A proline sits in a loop of the target, a PD-(D/E)XK endonuclease-like domain-containing protein, amid aromatic and aliphatic side chains. The helices around it add polar and acidic groups to the site, where a minibinder of 76 residues is placed.

Target sequence: MTDLFNNFLAWLQNTMNYKYETKRIEFQEDVGDDVDRVIWIHELCECPEKARLENYFPPLIWTVRFKPAVMLGELIHIALEKWSLEYTPQIYHKTLDVDGERVMVAGMPDYVSKACDAVVDFKYSAHIGQEPLQHHVLQVQLYMWLCDVKHGELWYFTHDSFKSFGIDIPLSDENVMQEIRHRSTPRWPEWECKYCEYRQLCRYG

Starting binder: MNEKIARKYKKELIEAQDKASKDINNVNEQAKAILKVYENFLAGIEDYKDEFSKEDIELYKKYLKLAIEEVKEFLK

Folding the sequences together gives this model.
Amino acid sequence: MTDLFNNFLAWLQNTMNYKYETKRIEFQEDVGDDVDRVIWIHELCECPEKARLENYFPPLIWTVRFKPAVMLGELIHIALEKWSLEYTPQIYHKTLDVDGERVMVAGMPDYVSKACDAVVDFKYSAHIGQEPLQHHVLQVQLYMWLCDVKHGELWYFTHDSFKSFGIDIPLSDENVMQEIRHRSTPRWPEWECKYCEYRQLCRYG
Amino acid sequence: MNEKIARKYKKELIEAQDKASKDINNVNEQAKAILKVYENFLAGIEDYKDEFSKEDIELYKKYLKLAIEEVKEFLK
Repeated sequence: MTDLFNNFLAWLQNTMNYKYETKRIEFQEDVGDDVDRVIWIHELCECPEKARLENYFPPLIWTVRFKPAVMLGELIHIALEKWSLEYTPQIYHKTLDVDGERVMVAGMPDYVSKACDAVVDFKYSAHIGQEPLQHHVLQVQLYMWLCDVKHGELWYFTHDSFKSFGIDIPLSDENVMQEIRHRSTPRWPEWECKYCEYRQLCRYG
Repeated sequence: MNEKIARKYKKELIEAQDKASKDINNVNEQAKAILKVYENFLAGIEDYKDEFSKEDIELYKKYLKLAIEEVKEFLK
């Protein structure tokens, strides 16, 4: 193996780094005490214990760097960034009053087109079924609500296929407030713990 | 719950990782540099006992040990 391959992987790893995680942390620091709580869109779509552990730790290094599926997903994200001339990644936010608590909901969607009144979320996965996955649909619906757009799209890619799904069922403020009030642990009992990267650190088991 | 302290510590760990690796042009040398960061943070975690609960200290130790093991596996 030549030094060229190791150089390319080093470049890819530097490109994949924690830049979006750093942006989220800095945003939350800048918000400070202006609201009682900041909750991120991805946290509303997952187990609350996983969300808690994500506040303590960066993603484990193997998840970000050395798993081929993660690397393939990141390469497609890089292509999306080059393709999108009018979009710069940014944090959208809305504040709700949830039972006397001021809660800021924040997120960084993969792509927003004001011209198409749409938000797009990209997913790399092993398989594309006839229907999009439940938690991906919820995430797009939350982004539609957050960005005040009427249309959402899920773009699925696998190693040998791709497919898009349209999502046009909006969420109300009340729908979002209910997600903020309560989420089960795990959020998705049929599969979530099996794939949870924080399983070894989880206080439930 | 020490959320503000946890975010500060997480930011410090990310910054140390990024600083240690960003100018390295070889992925194996990046991994060695990051292993050193994790080892240093593990060695220094007891310095935070006034800021973190005993339970949180043990959780951070467990995370860092897992991260170290993962990088060592990559390095063979």

That proline is the target's Pro58. The binder's first helix runs past it and past target Tyr18 and Glu21, its second begins beside target Asn6 and Ala10, and its third lies along target Phe57, Leu60 and Leu201. Every complex here is a computed model, and every outcome is predicted from such models rather than measured. Each candidate is made from the template, the best design so far, and compared with it.

## Candidate 1

What happens with D18W in the binder's first helix and F74M in its third?

Result: Predicted affinity is about the same, and the template stays. Binder Asp18 only grazes target Asn17 and Tyr18, whereas tryptophan rests against Asn14 and Tyr18. Binder position 74 trades target Phe66 for Val64. The added contact brings no net benefit, though the substitutions could be offsetting each other.

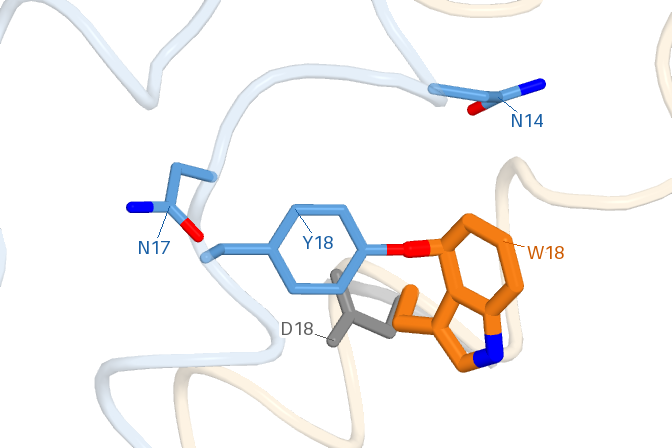
D18W, with the old side chain gray, the new one orange, and target Asn14, Asn17 and Tyr18 blue. Here and below, any dashes link polar atoms that lie close in one sampled model; the text goes by what most predictions agree on, which may be fewer bonds.

## Candidate 2

How does the binder respond to N28I in its second helix and Y63E in its third?

Result: Predicted affinity falls. Binder position 28 hardly reaches target Asn6 in either form. Binder Tyr63, however, nestles among target Phe57, Pro58, Leu60 and Leu201 and hydrogen-bonds to the Pro58 backbone. Glutamate keeps only Phe57 and Leu60, and its charge probably suits this nonpolar patch poorly.

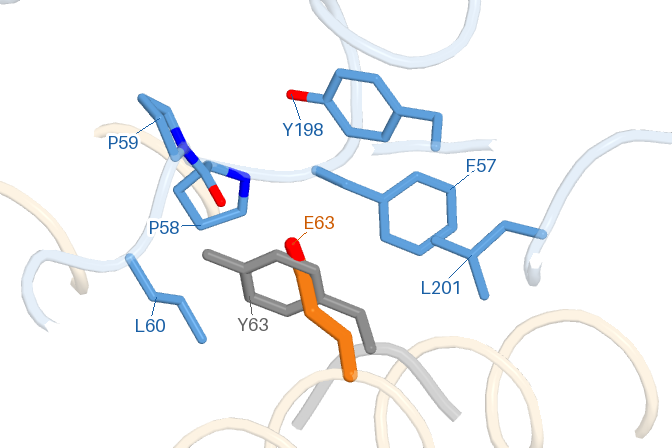
Y63E among target Phe57, Pro58, Leu60 and Leu201.

## Candidate 3

What follows from A6N in the first helix and N26V in the loop after it?

Result: Predicted affinity is far lower. In the template, binder Ala6 touches target Tyr56, and binder Asn26 touches target Asn6. The altered binder cannot be placed reliably on the target, so there are no new contacts to explain the drop.

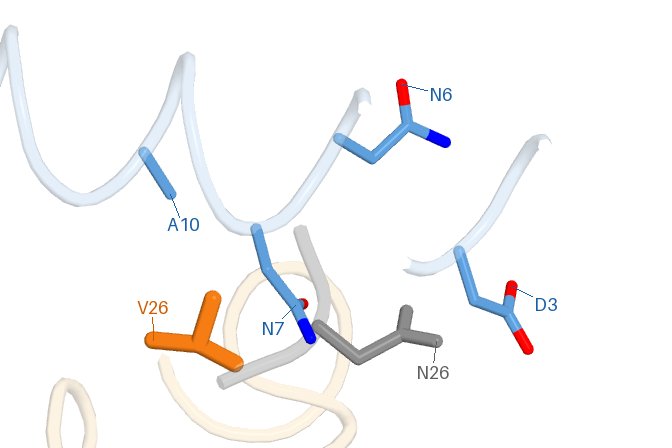
N26V near target Asn6, Asn7 and Ala10.

## Candidate 4

What do K22S in that same loop and Y48K in the second helix do?

Result: Predicted affinity rises, and this candidate becomes the template. Binder residue 22 hydrogen-bonds to target Asn14 through its backbone with either side chain, and residue 48 has no lasting target contact before or after. Elsewhere, binder Lys11 gains a salt bridge to target Glu26. That may help, but the substituted residues' own contacts do not explain the gain.

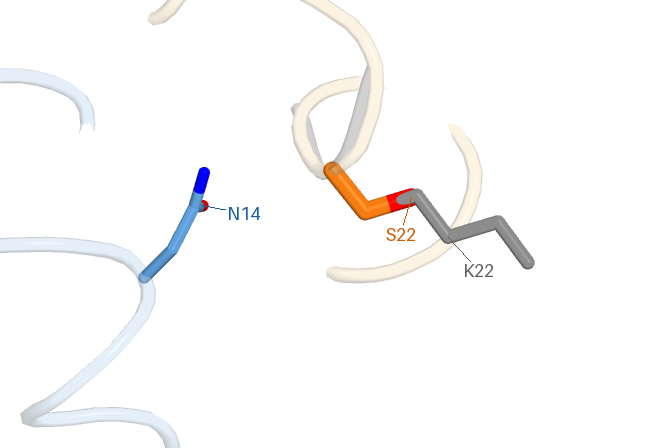
K22S beside target Asn14.

## Candidate 5

How do K10S and I14D, a turn apart on the first helix, affect the prediction?

Result: This is expected to be a much weaker binder. Binder Lys10 forms a salt bridge with target Glu21, bonds to the Glu54 backbone and lies against Ile25, Tyr56, Phe57 and Pro58. Serine offers just a hydrogen bond to the Tyr56 backbone. At binder position 14, aspartate exchanges isoleucine's packing against target Tyr18 and Pro58 for a backbone hydrogen bond to Tyr18. These polar links apparently cannot replace what the larger side chains supply.

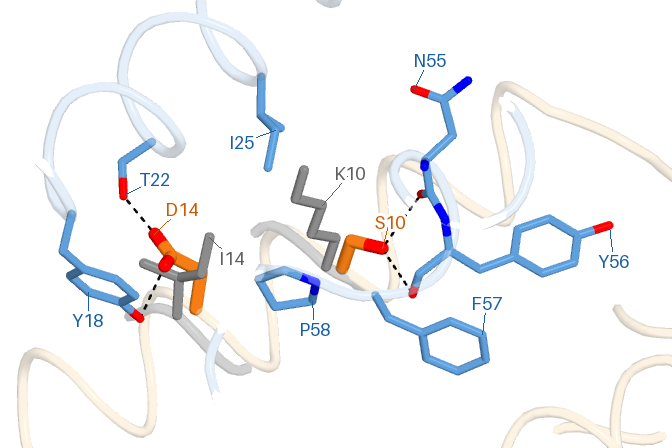
K10S and I14D with target Tyr18, Ile25, Tyr56, Phe57 and Pro58.

## Candidate 6

What if K10I is combined with Q30W and I34V in the second helix?

Result: Predicted affinity falls sharply. Binder Ile10 still meets target Tyr56 and Pro58 but cannot make lysine's salt bridge or hydrogen bond. Binder Trp30 reaches target Trp62 and keeps a bond to Asn14, losing glutamine's bonds to Ala10 and Gln13. Binder Val34 retains target Trp62 but lets go of Ile61. Lost polar bonds are a plausible cause, though no single substitution can be blamed.

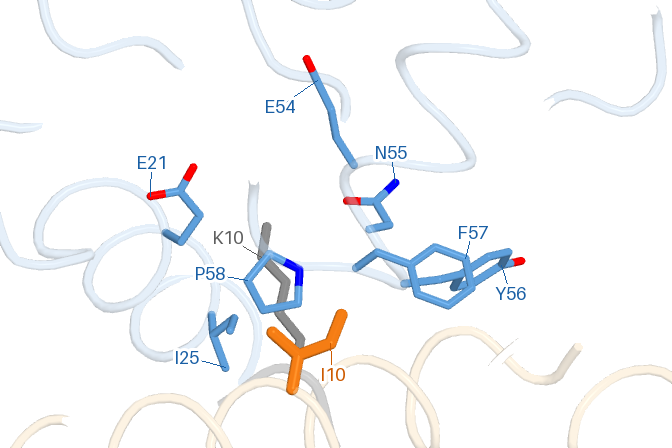
K10I amid target Glu21, Ile25, Glu54, Tyr56 and Pro58.

## Candidate 7

Where does I14Y lead alongside Y60W and L66S in the third helix?

Result: Predicted affinity is lower. Binder Tyr14 keeps target Tyr18 and Pro58 and adds Glu21, while binder Trp60 meets target Phe57 as tyrosine does. Binder Ser66 hydrogen-bonds to target Gln200 and touches Leu60, but gives up leucine's contact with Leu201. That lost nonpolar pairing may be the cost, although the larger rings could also fit less well.

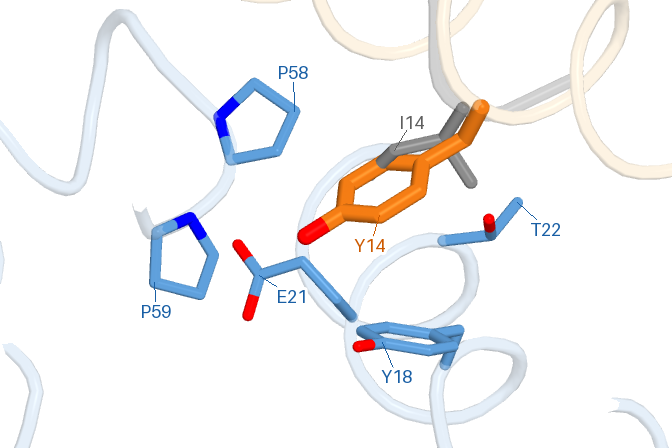
I14Y next to target Tyr18, Glu21 and Pro58.

## Candidate 8

How does the third helix take L59I, K62L and L66F?

Result: A weaker binder is expected. Binder Leu59 spans target Tyr56, Phe57 and Leu201, whereas isoleucine reaches only Phe57. Binder Leu62 stays against target Leu201 but lacks lysine's hydrogen bond to the Gln200 backbone. Phenylalanine at binder position 66 keeps leucine's partners. Shape and hydrogen bonding seem to matter here as well as hydrophobicity.

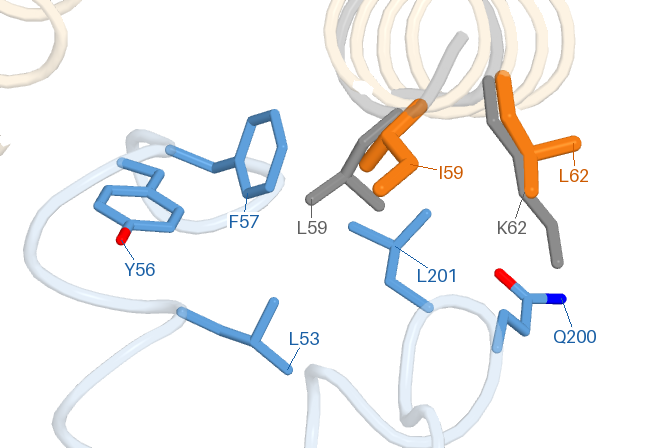
L59I and K62L facing target Tyr56, Phe57, Gln200 and Leu201.

## Candidate 9

And what about L59I paired with Y63H?

Result: Predicted affinity falls a long way. Binder Ile59 again loses target Tyr56 and Leu201. Binder His63 retains tyrosine's packing partners but not its hydrogen bond to the target's Pro58 backbone. Histidine is shorter and more polar, so it may touch the same residues less favorably, though its effect cannot be separated from that of L59I.

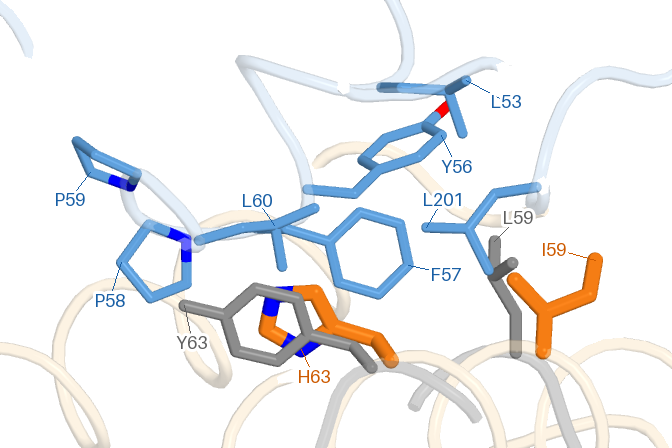
Y63H and L59I with target Tyr56, Phe57, Pro58, Leu60 and Leu201.

## Candidate 10

What comes of L13I in the first helix and V27E at the start of the second?

Result: The candidate has lower predicted affinity. Binder position 13 touches target Pro58 either way. Binder Val27 fits among target Asn6, Leu9, Ala10 and Phe66, with a backbone-to-backbone hydrogen bond to Asn6. Glutamate keeps only Phe66, suggesting that a long, charged side chain cannot settle into this largely nonpolar niche.

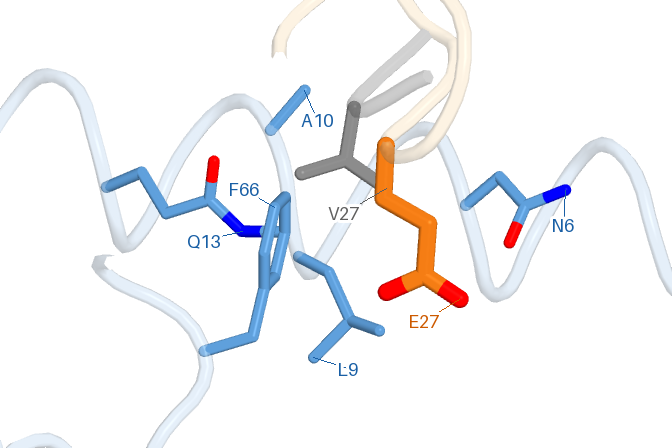
V27E among target Asn6, Leu9, Ala10 and Phe66.

## Candidate 11

What is the effect of R7E in the first helix together with Y60T?

Result: Predicted affinity falls. Binder Arg7 leans on target Gln28, which glutamate scarcely reaches, while binder Thr60 still meets target Phe57. The salt bridge from binder Lys4 to target Asp33 also disappears. Reversing a charge beside this acidic stretch of the target is probably unfavorable, and losing the tyrosine ring may contribute.

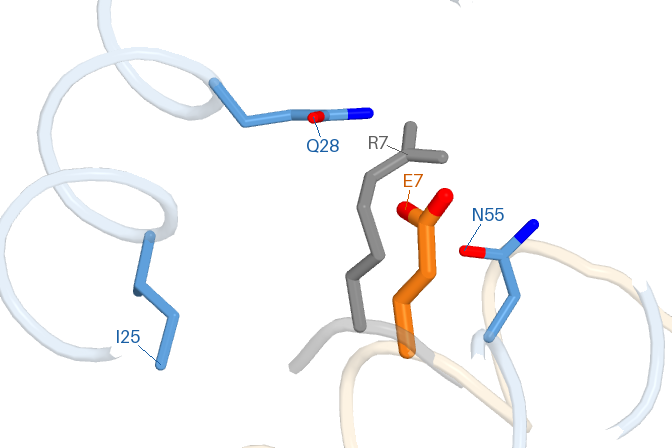
R7E near target Ile25, Gln28 and Asn55.

## Candidate 12

How does the design fare with Q30S and Y63T?

Result: Its predicted affinity is much lower. Binder Ser30 loses glutamine's hydrogen bonds to target Ala10, Gln13 and Asn14 and merely brushes Trp62. Binder Thr63 keeps target Phe57, Leu60 and Leu201 but neither touches nor bonds to Pro58. Both replacements carry a hydroxyl, yet both appear too short to reach the original hydrogen-bonding partners.

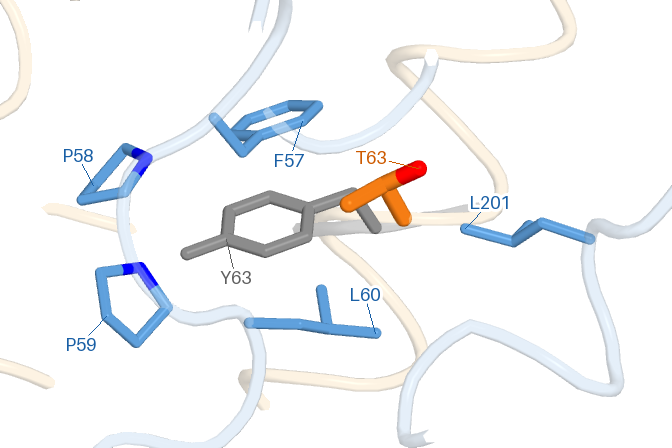
Y63T beside target Phe57, Pro58, Leu60 and Leu201.

## Candidate 13

What do I34D in the second helix and V71W in the third bring?

Result: The pair is expected to make a weaker binder. Binder Ile34 covers target Ile61 and Trp62, while aspartate finds no stable partner. Binder position 71 shifts from target Trp62 to Thr63 and Val64, and binder Ala31 loses Trp62 too. Uncovering this large aromatic side chain is a likely cost.

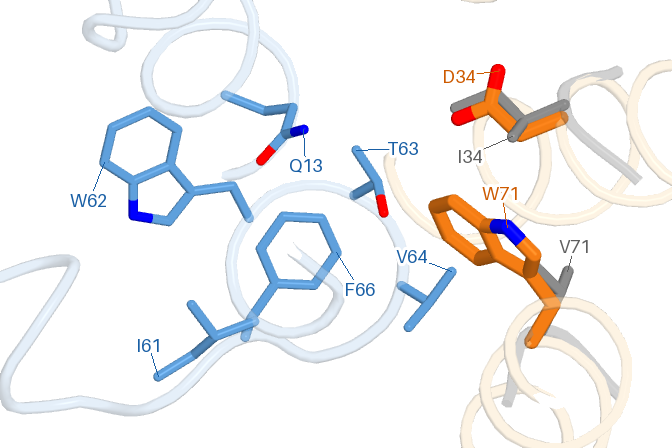
V71W and I34D around target Ile61, Trp62, Thr63 and Val64.

## Candidate 14

What happens when I14P accompanies K62N?

Result: Predicted affinity falls steeply. Binder Pro14 still touches target Tyr18 and Pro58, but proline lacks the backbone hydrogen that a helix uses for bonding and may distort the first helix. Binder Asn62 loses lysine's bond to the target's Gln200 backbone and most of its contact with Leu201. Either change could be responsible.

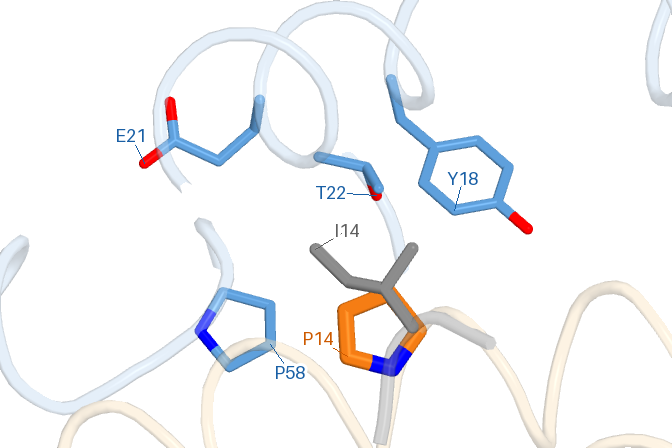
I14P next to target Tyr18, Glu21 and Pro58.

## Candidate 15

How do Q17M and D18E in the first helix work out with V71A?

Result: Predicted affinity is higher, and all three substitutions pass into the template. Binder Gln17 only skims target Tyr18 and Ile61, whereas methionine settles against Tyr18. Binder Glu18 remains marginal to the interface, and binder Ala71 preserves valine's contact with target Trp62. A flexible, nonpolar methionine suits an aromatic ring and may explain the gain, but it is not tested alone.

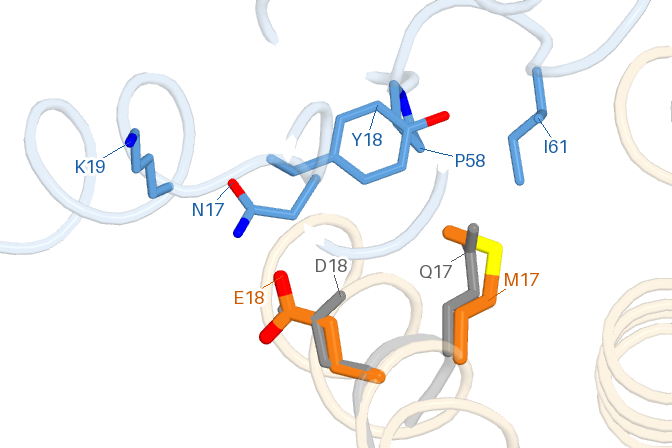
Q17M and D18E near target Asn17, Tyr18 and Ile61.

## Candidate 16

What does the combination of A6S, K10P and L66F give?

Result: A far weaker binder is expected. Binder Pro10 holds none of lysine's contacts and may also bend the helix. Binder Ser6 loses alanine's contact with target Tyr56, and phenylalanine at binder position 66 keeps target Gln200 but not Leu201. Losing Lys10 seems the likeliest cause, since its serine and isoleucine replacements also accompany large drops.

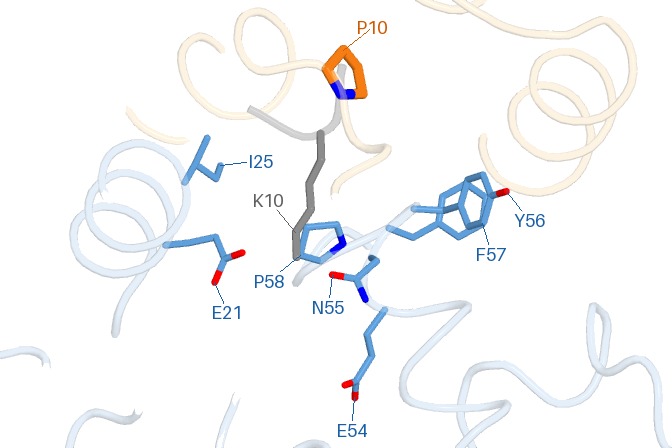
K10P with target Glu21, Ile25, Glu54, Tyr56, Phe57 and Pro58.

## The final design

Candidate 15 is the best overall. It carries Q17M, D18E, K22S, Y48K and V71A, and its predicted affinity is far higher than that of the starting binder.

Final binder: MNEKIARKYKKELIEAMEKASSDINNVNEQAKAILKVYENFLAGIEDKKDEFSKEDIELYKKYLKLAIEEAKEFLK

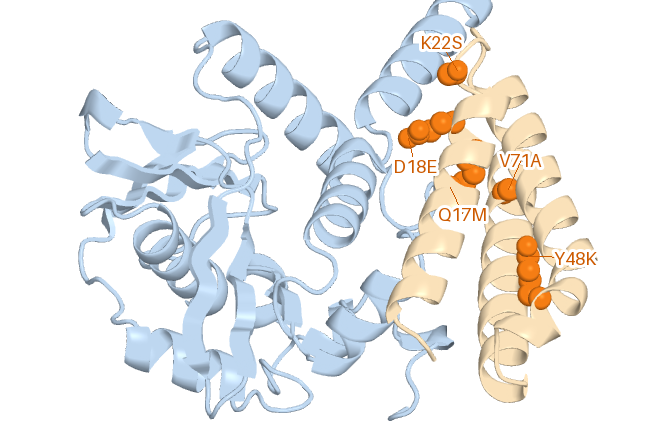
The whole final complex, with the target pale blue, the binder pale orange and the side chains that differ from the start as orange spheres.

## What the predictions favor

Because substitutions always come in groups, preferences at single positions are inferences. The clearest concern the binder residues around target Pro58, where the predictions favor side chains that combine nonpolar bulk with a polar tip. Binder Lys10 lies along the target's Tyr56 to Pro58 and bonds to the Glu54 backbone, while binder Tyr63 fills the neighboring patch and bonds to the Pro58 backbone. Long polar side chains are also favored at binder Gln30, for target Ala10 and Asn14, and at binder Lys62, for target Gln200.

Around these, the models favor well-fitted nonpolar residues: binder Ile14 and Met17 against target Tyr18, binder Val27 by target Leu9 and Phe66, binder Ile34 and a small residue at 71 against target Trp62, and binder Leu59 and Leu66 against target Leu201. Positive charge at binder Arg7 and Lys11 complements the target's acidic helix.

The predictions argue against acidic residues at binder positions 7, 14, 27, 34 and 63, proline within the first helix, and shortening the side chains that reach the target's backbone. Extra bulk, even when it adds contacts, is no guarantee of higher predicted affinity.